Designing a minibinder against staphylococcal TRAP

The target was the signal transduction protein TRAP from Staphylococcus: MITINAIMKVNPAQRENYLELVKPLVEGANNEPGSLFYQHFEQTNEPNTFAFIERYEDEAAVEAHNNSAHFQQFFKEVSQYLVEKPEIKVLQDKA

The starting minibinder was: GEITFDEMMRIARAYKREHLRLARAIGLSRAERLRDFLVILFLVPSLEGMAELSPGAREEFFRRTRPILVDFIREIRDRLRELRRELRRLQ

Folding the sequences together gives this model.
Amino acid sequence: MITINAIMKVNPAQRENYLELVKPLVEGANNEPGSLFYQHFEQTNEPNTFAFIERYEDEAAVEAHNNSAHFQQFFKEVSQYLVEKPEIKVLQDKA
Amino acid sequence: GEITFDEMMRIARAYKREHLRLARAIGLSRAERLRDFLVILFLVPSLEGMAELSPGAREEFFRRTRPILVDFIREIRDRLRELRRELRRLQ
């Protein structure tokens, strides 16, 4: 099992554009057979700071997600809405 | 002055090629290659997506995102330096 955490710090003026871009990504990711968990959260004490919490069966499932149209579209467009580079952590479980 | 879109594309593509060469020579794990792709190397397909925009839209998008994109370039460079040191240790 692979866990991915991504922290996104969004320009407040671009909040709604960012949230609209997120919708098809989350929907698409949750329809992937190897996606075990894919949710998007906002930090309660820091508006416009968001987290993706993602879990995948294996590395092949992550590759399928990375090659998906919904991921490719999101990643092509998201940078214009951010104030800094996303912070991403990838953890592999010992299962 | 500031790095242009075409200059950044050339640098990013060159860095991605060098990363691939080093990853193969060192034998980086699949997890390490995946991390490098997600954290830093995804810059290349992002720039390729911008290249498909009209010139005005590309320039505006690039201008808006340039500071973030420069951070990616810097991190790739630092990662390549780390990988080159690792390869020397193995030889």
């Amino acid at each position: 099992m692979i866990t991915i955490n991504a922290i996104m710090k969004v320009n407040p003026a671009q909040r709604e554009n960012y949230l609209e871009l997120v919708k098809p990504l989350v929907e698409g990711a949750n329809n992937e057979p190897g996606s075990l968990f894919y949710q998007h959260f906002e930090q309660t004490n820091e508006p416009n700071t968001f987290a993706f919490i993602e879990r995948y069966e294996d590395e092949a499932a992550v590759e399928a997600h990375n090659n998906s149209a919904h991921f490719q579209q999101f990643f092509k467009e998201v940078s214009q809405y951010l104030v800094e580079k996303p912070e991403i952590k990838v953890l592999q479980d010992k299962a | 002055g500031e790095i242009t879109f075409d200059e950044m594309m050339r640098i990013a593509r060159a860095y991605k090629r060098e990363h691939l060469r080093l990853a193969r020579a060192i034998g980086l794990s699949r997890a390490e290659r995946l991390r490098d792709f997600l954290v830093i190397l995804f810059l290349v397909p992002s720039l390729e997506g911008m290249a498909e925009l009209s010139p005005g839209a590309r320039e505006e998008f690039f201008r808006r995102t340039r500071p973030i994109l420069v951070d990616f370039i810097r991190e790739i460079r630092d990662r390549l330096r780390e990988l080159r040191r690792e390869l020397r240790r193995l030889q």

Every structure and outcome here reflects a computed view of the interface, and none was measured in a laboratory.

1. The first trial combined F42L in the binder's second helix with T65Y in its third. The starting design had no reliable placement on the target, so neither old residue had assignable contacts. Predicted affinity fell, and the start remained the incumbent. The variant could not be placed reliably either, leaving no structural explanation.

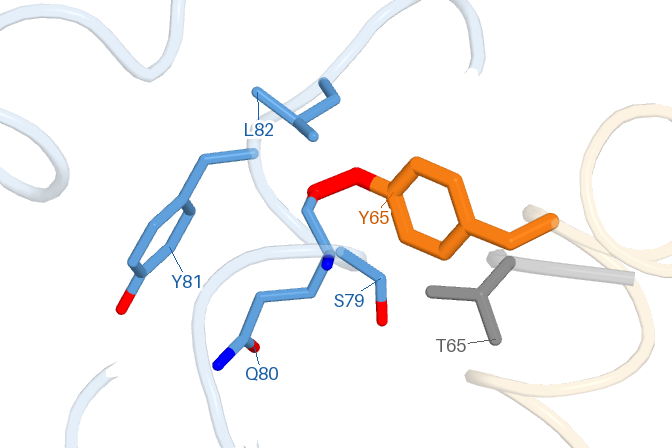
T65Y near target Ser79, Gln80, Tyr81 and Leu82, with the old side chain in gray, the new one in orange and target residues in blue. Here and below, any dashes link polar atoms that lie close in one sampled model; the text goes by what most predictions agree on, which may be fewer bonds.

2. E75V exchanged an acidic side chain in the binder's third helix for a small hydrophobic one. What Glu75 touched in the incumbent was uncertain. The variant was a poorer predicted binder and was set aside. Its position on the target was also unresolved, so the loss of a useful charge was only a possibility.

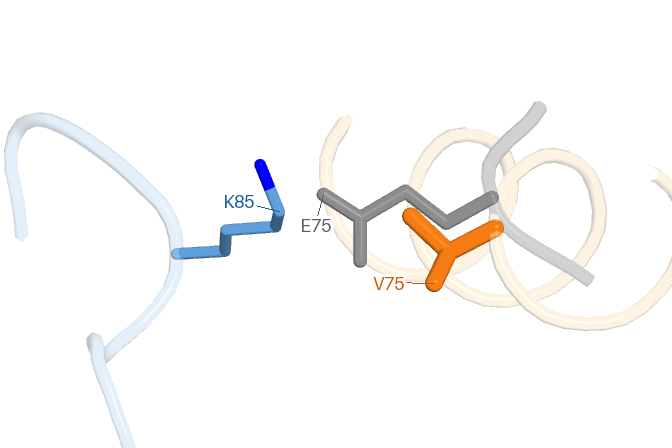
E75V shown with target Lys85.

3. S46R lengthened a small polar residue in the binder's second helix, while F61L removed an aromatic ring from its third. Neither old residue had dependable contacts to read. The pair was expected to hurt, and the incumbent stayed. With the complex still ill defined, neither edit could be singled out.

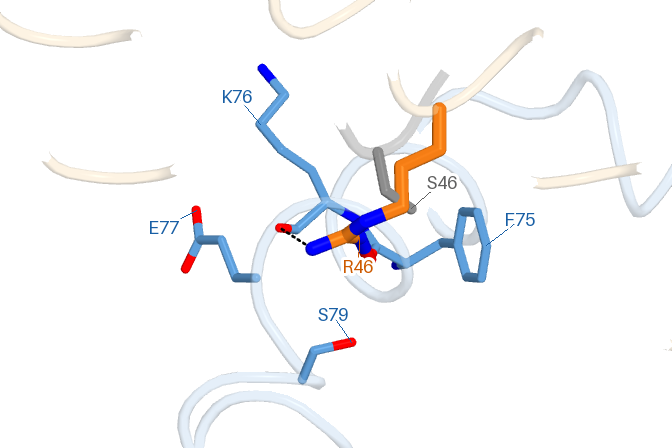
S46R beside target Phe75, Lys76, Glu77 and Ser79.

4. S29D put an acid in a binder loop, and F61R put a base in the third helix, again at positions whose partners were unknown. Predicted affinity rose sharply, and both edits entered the incumbent. The binder now had a well-defined placement, with its Arg61 lying against target Gln80 and hydrogen bonding to it. Binder Asp29 made no consistent contact. Arginine plausibly suited this polar patch better than phenylalanine, although aspartate might have helped indirectly, since it often stabilizes the start of a helix.

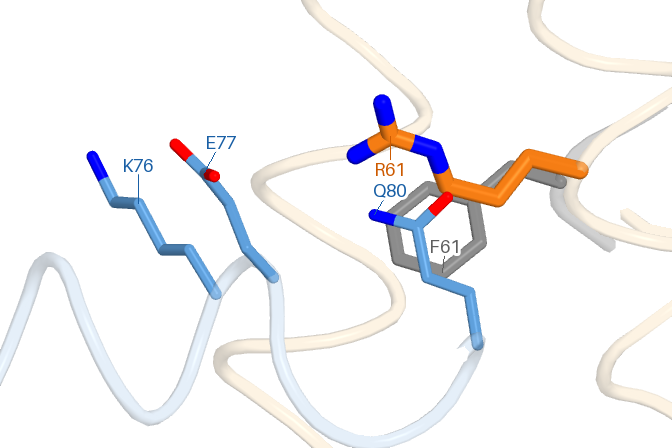
F61R with target Lys76, Glu77 and Gln80.

5. R35K kept the positive charge at a second-helix position where binder Arg35 rested against target Val90. The variant was predicted to bind more weakly and was dropped. Lysine still reached Val90, but binder Arg30 lost its salt bridge to target Glu59, and binder Leu38 lost contact with target Ile4. Charge alone seemed insufficient, and arginine's longer reach and flat guanidinium group may have helped seat the helix.

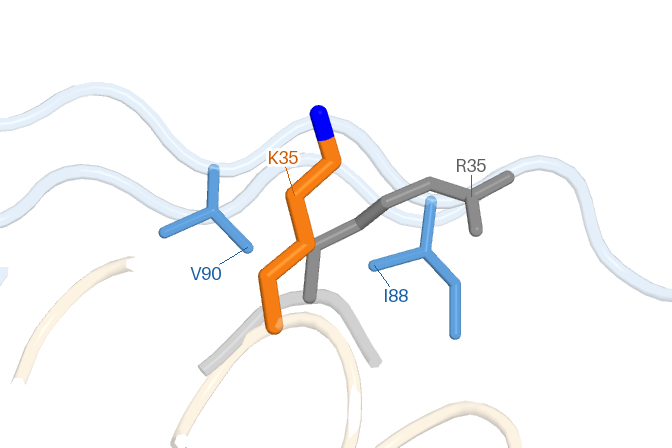
R35K next to target Ile88 and Val90.

6. G49D and E52P both altered the binder's second helix, where Gly49 grazed target Lys76 and Glu52 formed a salt bridge with it. Predicted affinity fell steeply, so neither edit was kept. The binder no longer had a reliable position on the target. Proline cannot form that salt bridge and tends to disrupt helices, while aspartate might have crowded the space left by glycine. The trial could not separate these effects.

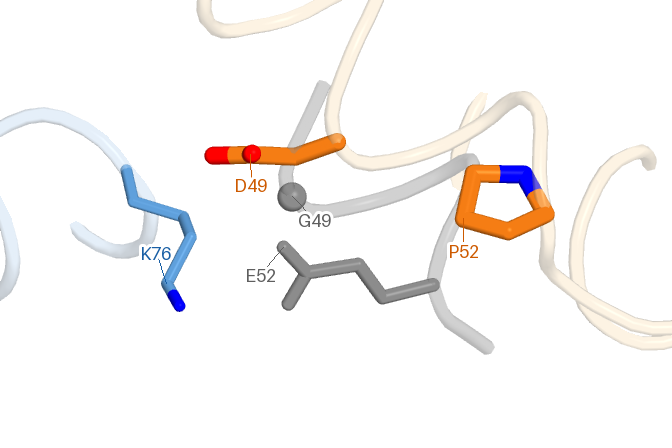
G49D and E52P shown with target Lys76.

7. F72V shrank a residue in the binder's third helix that had lain against target Lys85 and Pro86. The variant was predicted to bind much more tightly and became the incumbent. Val72 touched only Lys85, but contacts appeared elsewhere: binder Ala31 met target Val90, and binder Arg35 settled against target Ile88 and hydrogen bonded to its backbone. Removing the bulky ring probably let the second helix sit closer to this target strand.

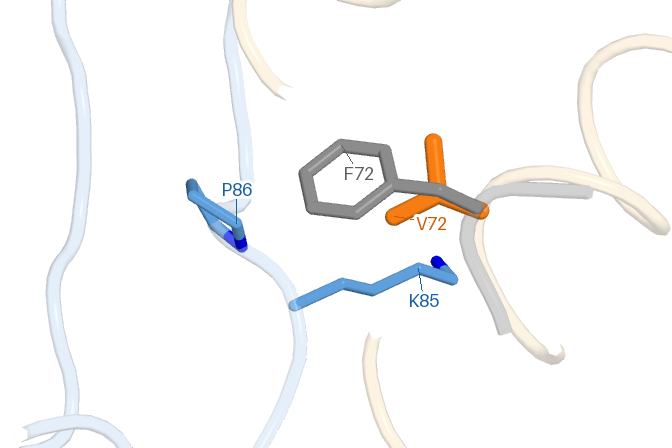
F72V beside target Lys85 and Pro86.

8. F42Y added a hydroxyl to binder Phe42, which nestled among target Phe75, Val78, Ser79, Leu82 and Pro86. Alongside it, I68A shortened binder Ile68, which lay along the target loop from Leu82 to Lys85. The result was a far poorer predicted binder, and the incumbent stood. No dependable placement remained. A hydroxyl may have been costly in a largely hydrophobic pocket, and alanine may have left a gap at the loop, but neither edit was tested alone.

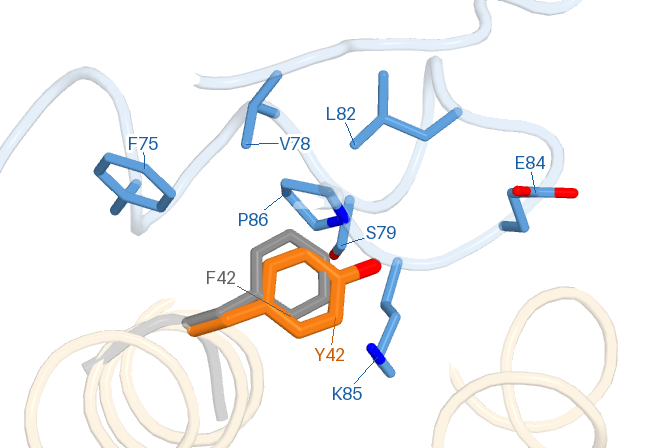
F42Y among target Phe75, Val78, Ser79, Leu82 and Pro86.

9. M50N replaced a methionine in the binder's second helix that only brushed target Ser79. The edit was expected to hurt and was not carried forward. Asn50 had no lasting target contact, and a salt bridge between binder Arg61 and target Glu77 disappeared. Asparagine is more polar and less favorable in helices than methionine, so it may have unsettled the binder's own structure.

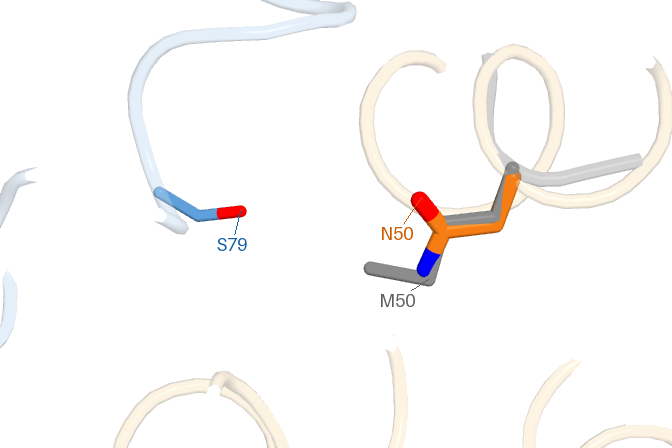
M50N near target Ser79.

10. A31M and G49S enlarged two small residues in the binder's second helix. Ala31 had sat against target Val90 and Gln92, while Gly49 just reached target Lys76. Predicted affinity fell, leaving the incumbent in place. Met31 contacted target Ile2, Glu59 and Gln92, and Ser49 leaned on Lys76. Binder Leu34 traded target Ile2 for Glu63, and binder Arg35 gained a hydrogen bond to the Val90 backbone. However, binder Arg30 stopped packing against Gln92, and binder Arg33 lost its salt bridge to Glu59. The added bulk apparently shifted the helix into a less favorable position.

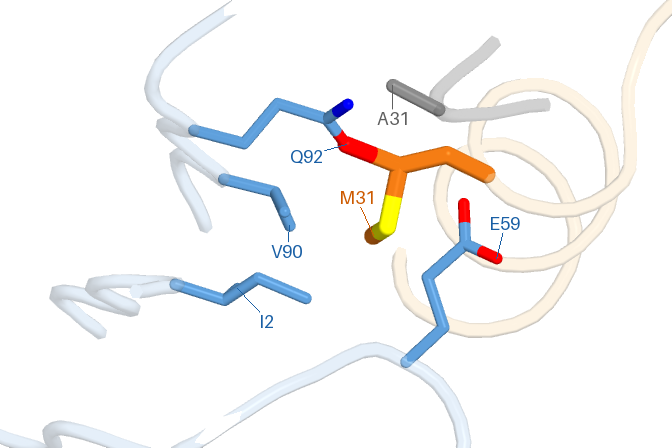
A31M with target Ile2, Glu59, Val90 and Gln92, the old binder superimposed on the new pose.

11. L34F introduced a ring in the second helix, where binder Leu34 touched target Ile2 and Glu59. This variant was predicted to bind more weakly and was discarded. Phe34 kept both partners and added target Val62 and Val90, but binder Arg30 no longer rested against target Gln92. The ring may have reached its extra partners at the cost of displacing a neighbor.

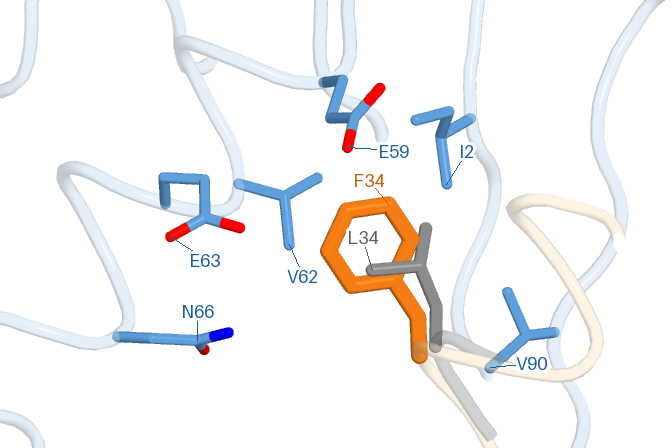
L34F among target Ile2, Glu59, Val62 and Val90.

12. L34I changed the branching of the same binder leucine, next to target Ile2 and Glu59. With it came F37M, one turn along, where binder Phe37 skimmed target Asn66. Together they gave a better predicted binder, which became the incumbent. Ile34 touched target Ile2, Glu59, Val62 and Val90, while Met37 made no persistent contact. Phenylalanine at position 34 had reached the same partners, so isoleucine's compact shape may have fitted them more comfortably, although F37M could also have contributed.

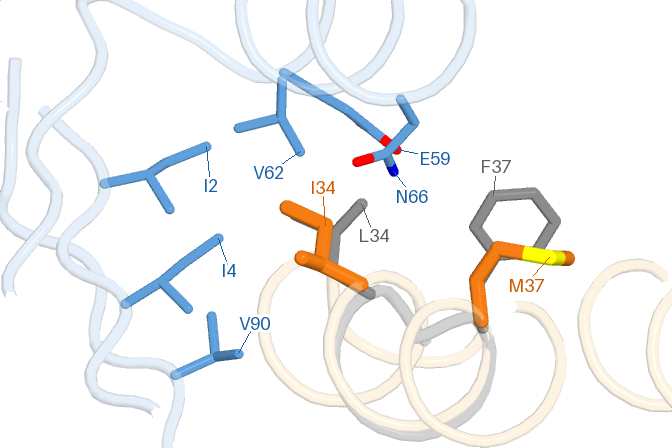
L34I and F37M with target Ile2, Glu59, Val62, Asn66 and Val90.

13. R30K and E52D shortened two binder side chains while preserving their charges. Arg30 had lain against target Ile2, Glu59 and Gln92, hydrogen bonding to the last, and Glu52 had formed a salt bridge with target Lys76. Predicted affinity was essentially unchanged, and the incumbent was retained. Lys30 kept the packing without the hydrogen bond, and Asp52 scarcely reached Lys76. Target Gln92 also lost a hydrogen bond from binder Asp29 and contact with binder Ala31. These mostly polar interactions may have been worth little because water competes for them.

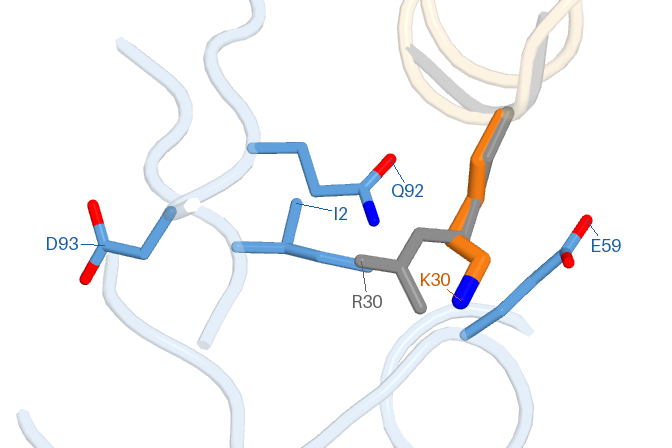
R30K beside target Ile2, Glu59, Gln92 and Asp93.

14. I68Y placed a large aromatic residue in the third helix, where binder Ile68 contacted target Leu82, Val83, Glu84 and Lys85. The variant was predicted to bind far more weakly and was not kept. Tyr68 hydrogen bonded to the backbone of target Ser79 and Leu82 and still touched Val83 and Glu84, but gave up Lys85. Binder Arg35 and Ser46 lost their hydrogen bonds to target Ile88 and Ser79, respectively, and binder Pro45 parted from target Lys76. The tyrosine probably acted as a wedge, disturbing the second helix's fit.

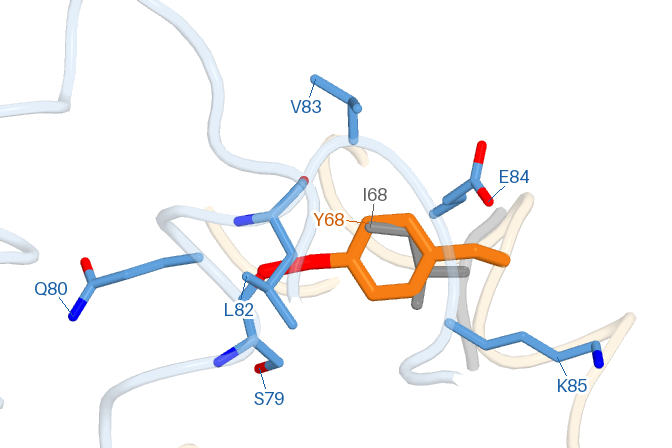
I68Y with target Ser79, Gln80 and Leu82 through Lys85.

15. P45Q replaced a proline within the binder's second helix that touched target Phe75 and Lys76. Predicted affinity rose, and the edit joined the incumbent. Gln45 kept those partners and extended to target Gln72. Binder Leu41 gained contact with Phe75, although binder Ser46 lost its hydrogen bond to that residue's backbone. Glutamine likely allowed a more regular helix by restoring the backbone hydrogen bond donor that proline lacks, while also reaching farther.

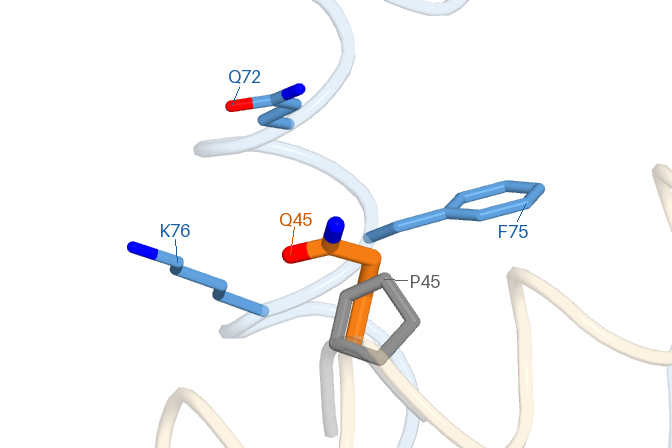
P45Q near target Gln72, Phe75 and Lys76.

16. L38M substituted a more flexible hydrophobic side chain in the second helix, where binder Leu38 lay against target Ile4, Phe71 and Ile88. The variant was predicted to bind about as tightly as the incumbent, which stayed. Met38 held the same partners, though binder Leu41 lost contact with Phe71. This patch appeared to accept either of these similarly sized side chains.

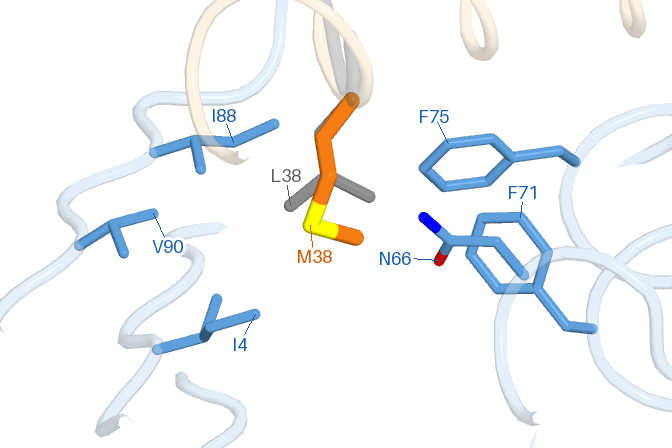
L38M among target Ile4, Phe71, Phe75 and Ile88.

The best design overall came from trial 15 and carried S29D, L34I, F37M, P45Q, F61R and F72V. It was a far better predicted binder than the start, with a confidently modelled interface. Its sequence was: GEITFDEMMRIARAYKREHLRLARAIGLDRAERIRDMLVILFLVQSLEGMAELSPGAREERFRRTRPILVDVIREIRDRLRELRRELRRLQ

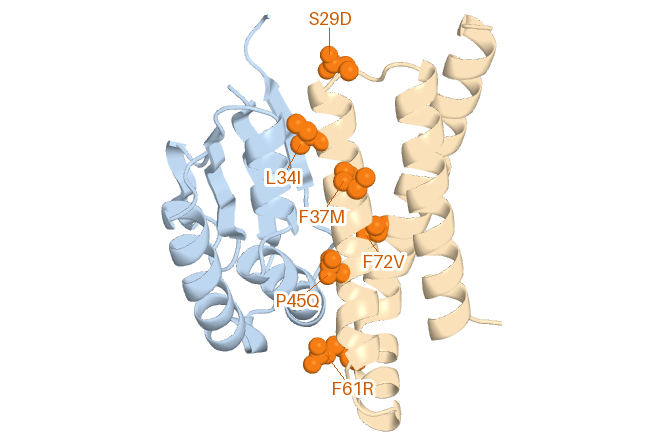
The whole final complex, with the target in pale blue, the binder in pale orange and side chains that differ from the start as orange spheres.

The predictions favored a binder whose second helix presented a closely fitted hydrophobic face to TRAP. Binder Ile34 met target Ile2, Val62 and Val90, while leucine or methionine at binder position 38 covered target Ile4, Phe71 and Ile88. Binder Leu41 and Phe42 flanked target Phe75. Along the same helix, arginine was preferred to lysine at 35, where it hydrogen bonded to the target's Ile88 backbone, and glutamine was preferred to proline at 45. Binder positions 30 and 52 tolerated shorter residues of the same charge.

On the binder's third helix, the predictions favored modest aliphatic side chains, Ile68 and Val72, against the target loop around Lys85. Polar contacts bordered them, with binder Glu75 forming a salt bridge to target Lys85 and binder Arg61 hydrogen bonding to target Gln80.

The clearest things to avoid were aromatic rings at binder positions 34, 68 and 72, asparagine at 50 and valine at 75. Replacing Phe42, enlarging Ala31, Ser46, Gly49 or Thr65, shrinking Ile68 and placing proline at 52 were also associated with weaker predicted binding, though each was tried only within a pair. Extra contacts at one position often failed to raise predicted affinity when they came at the expense of the fit elsewhere.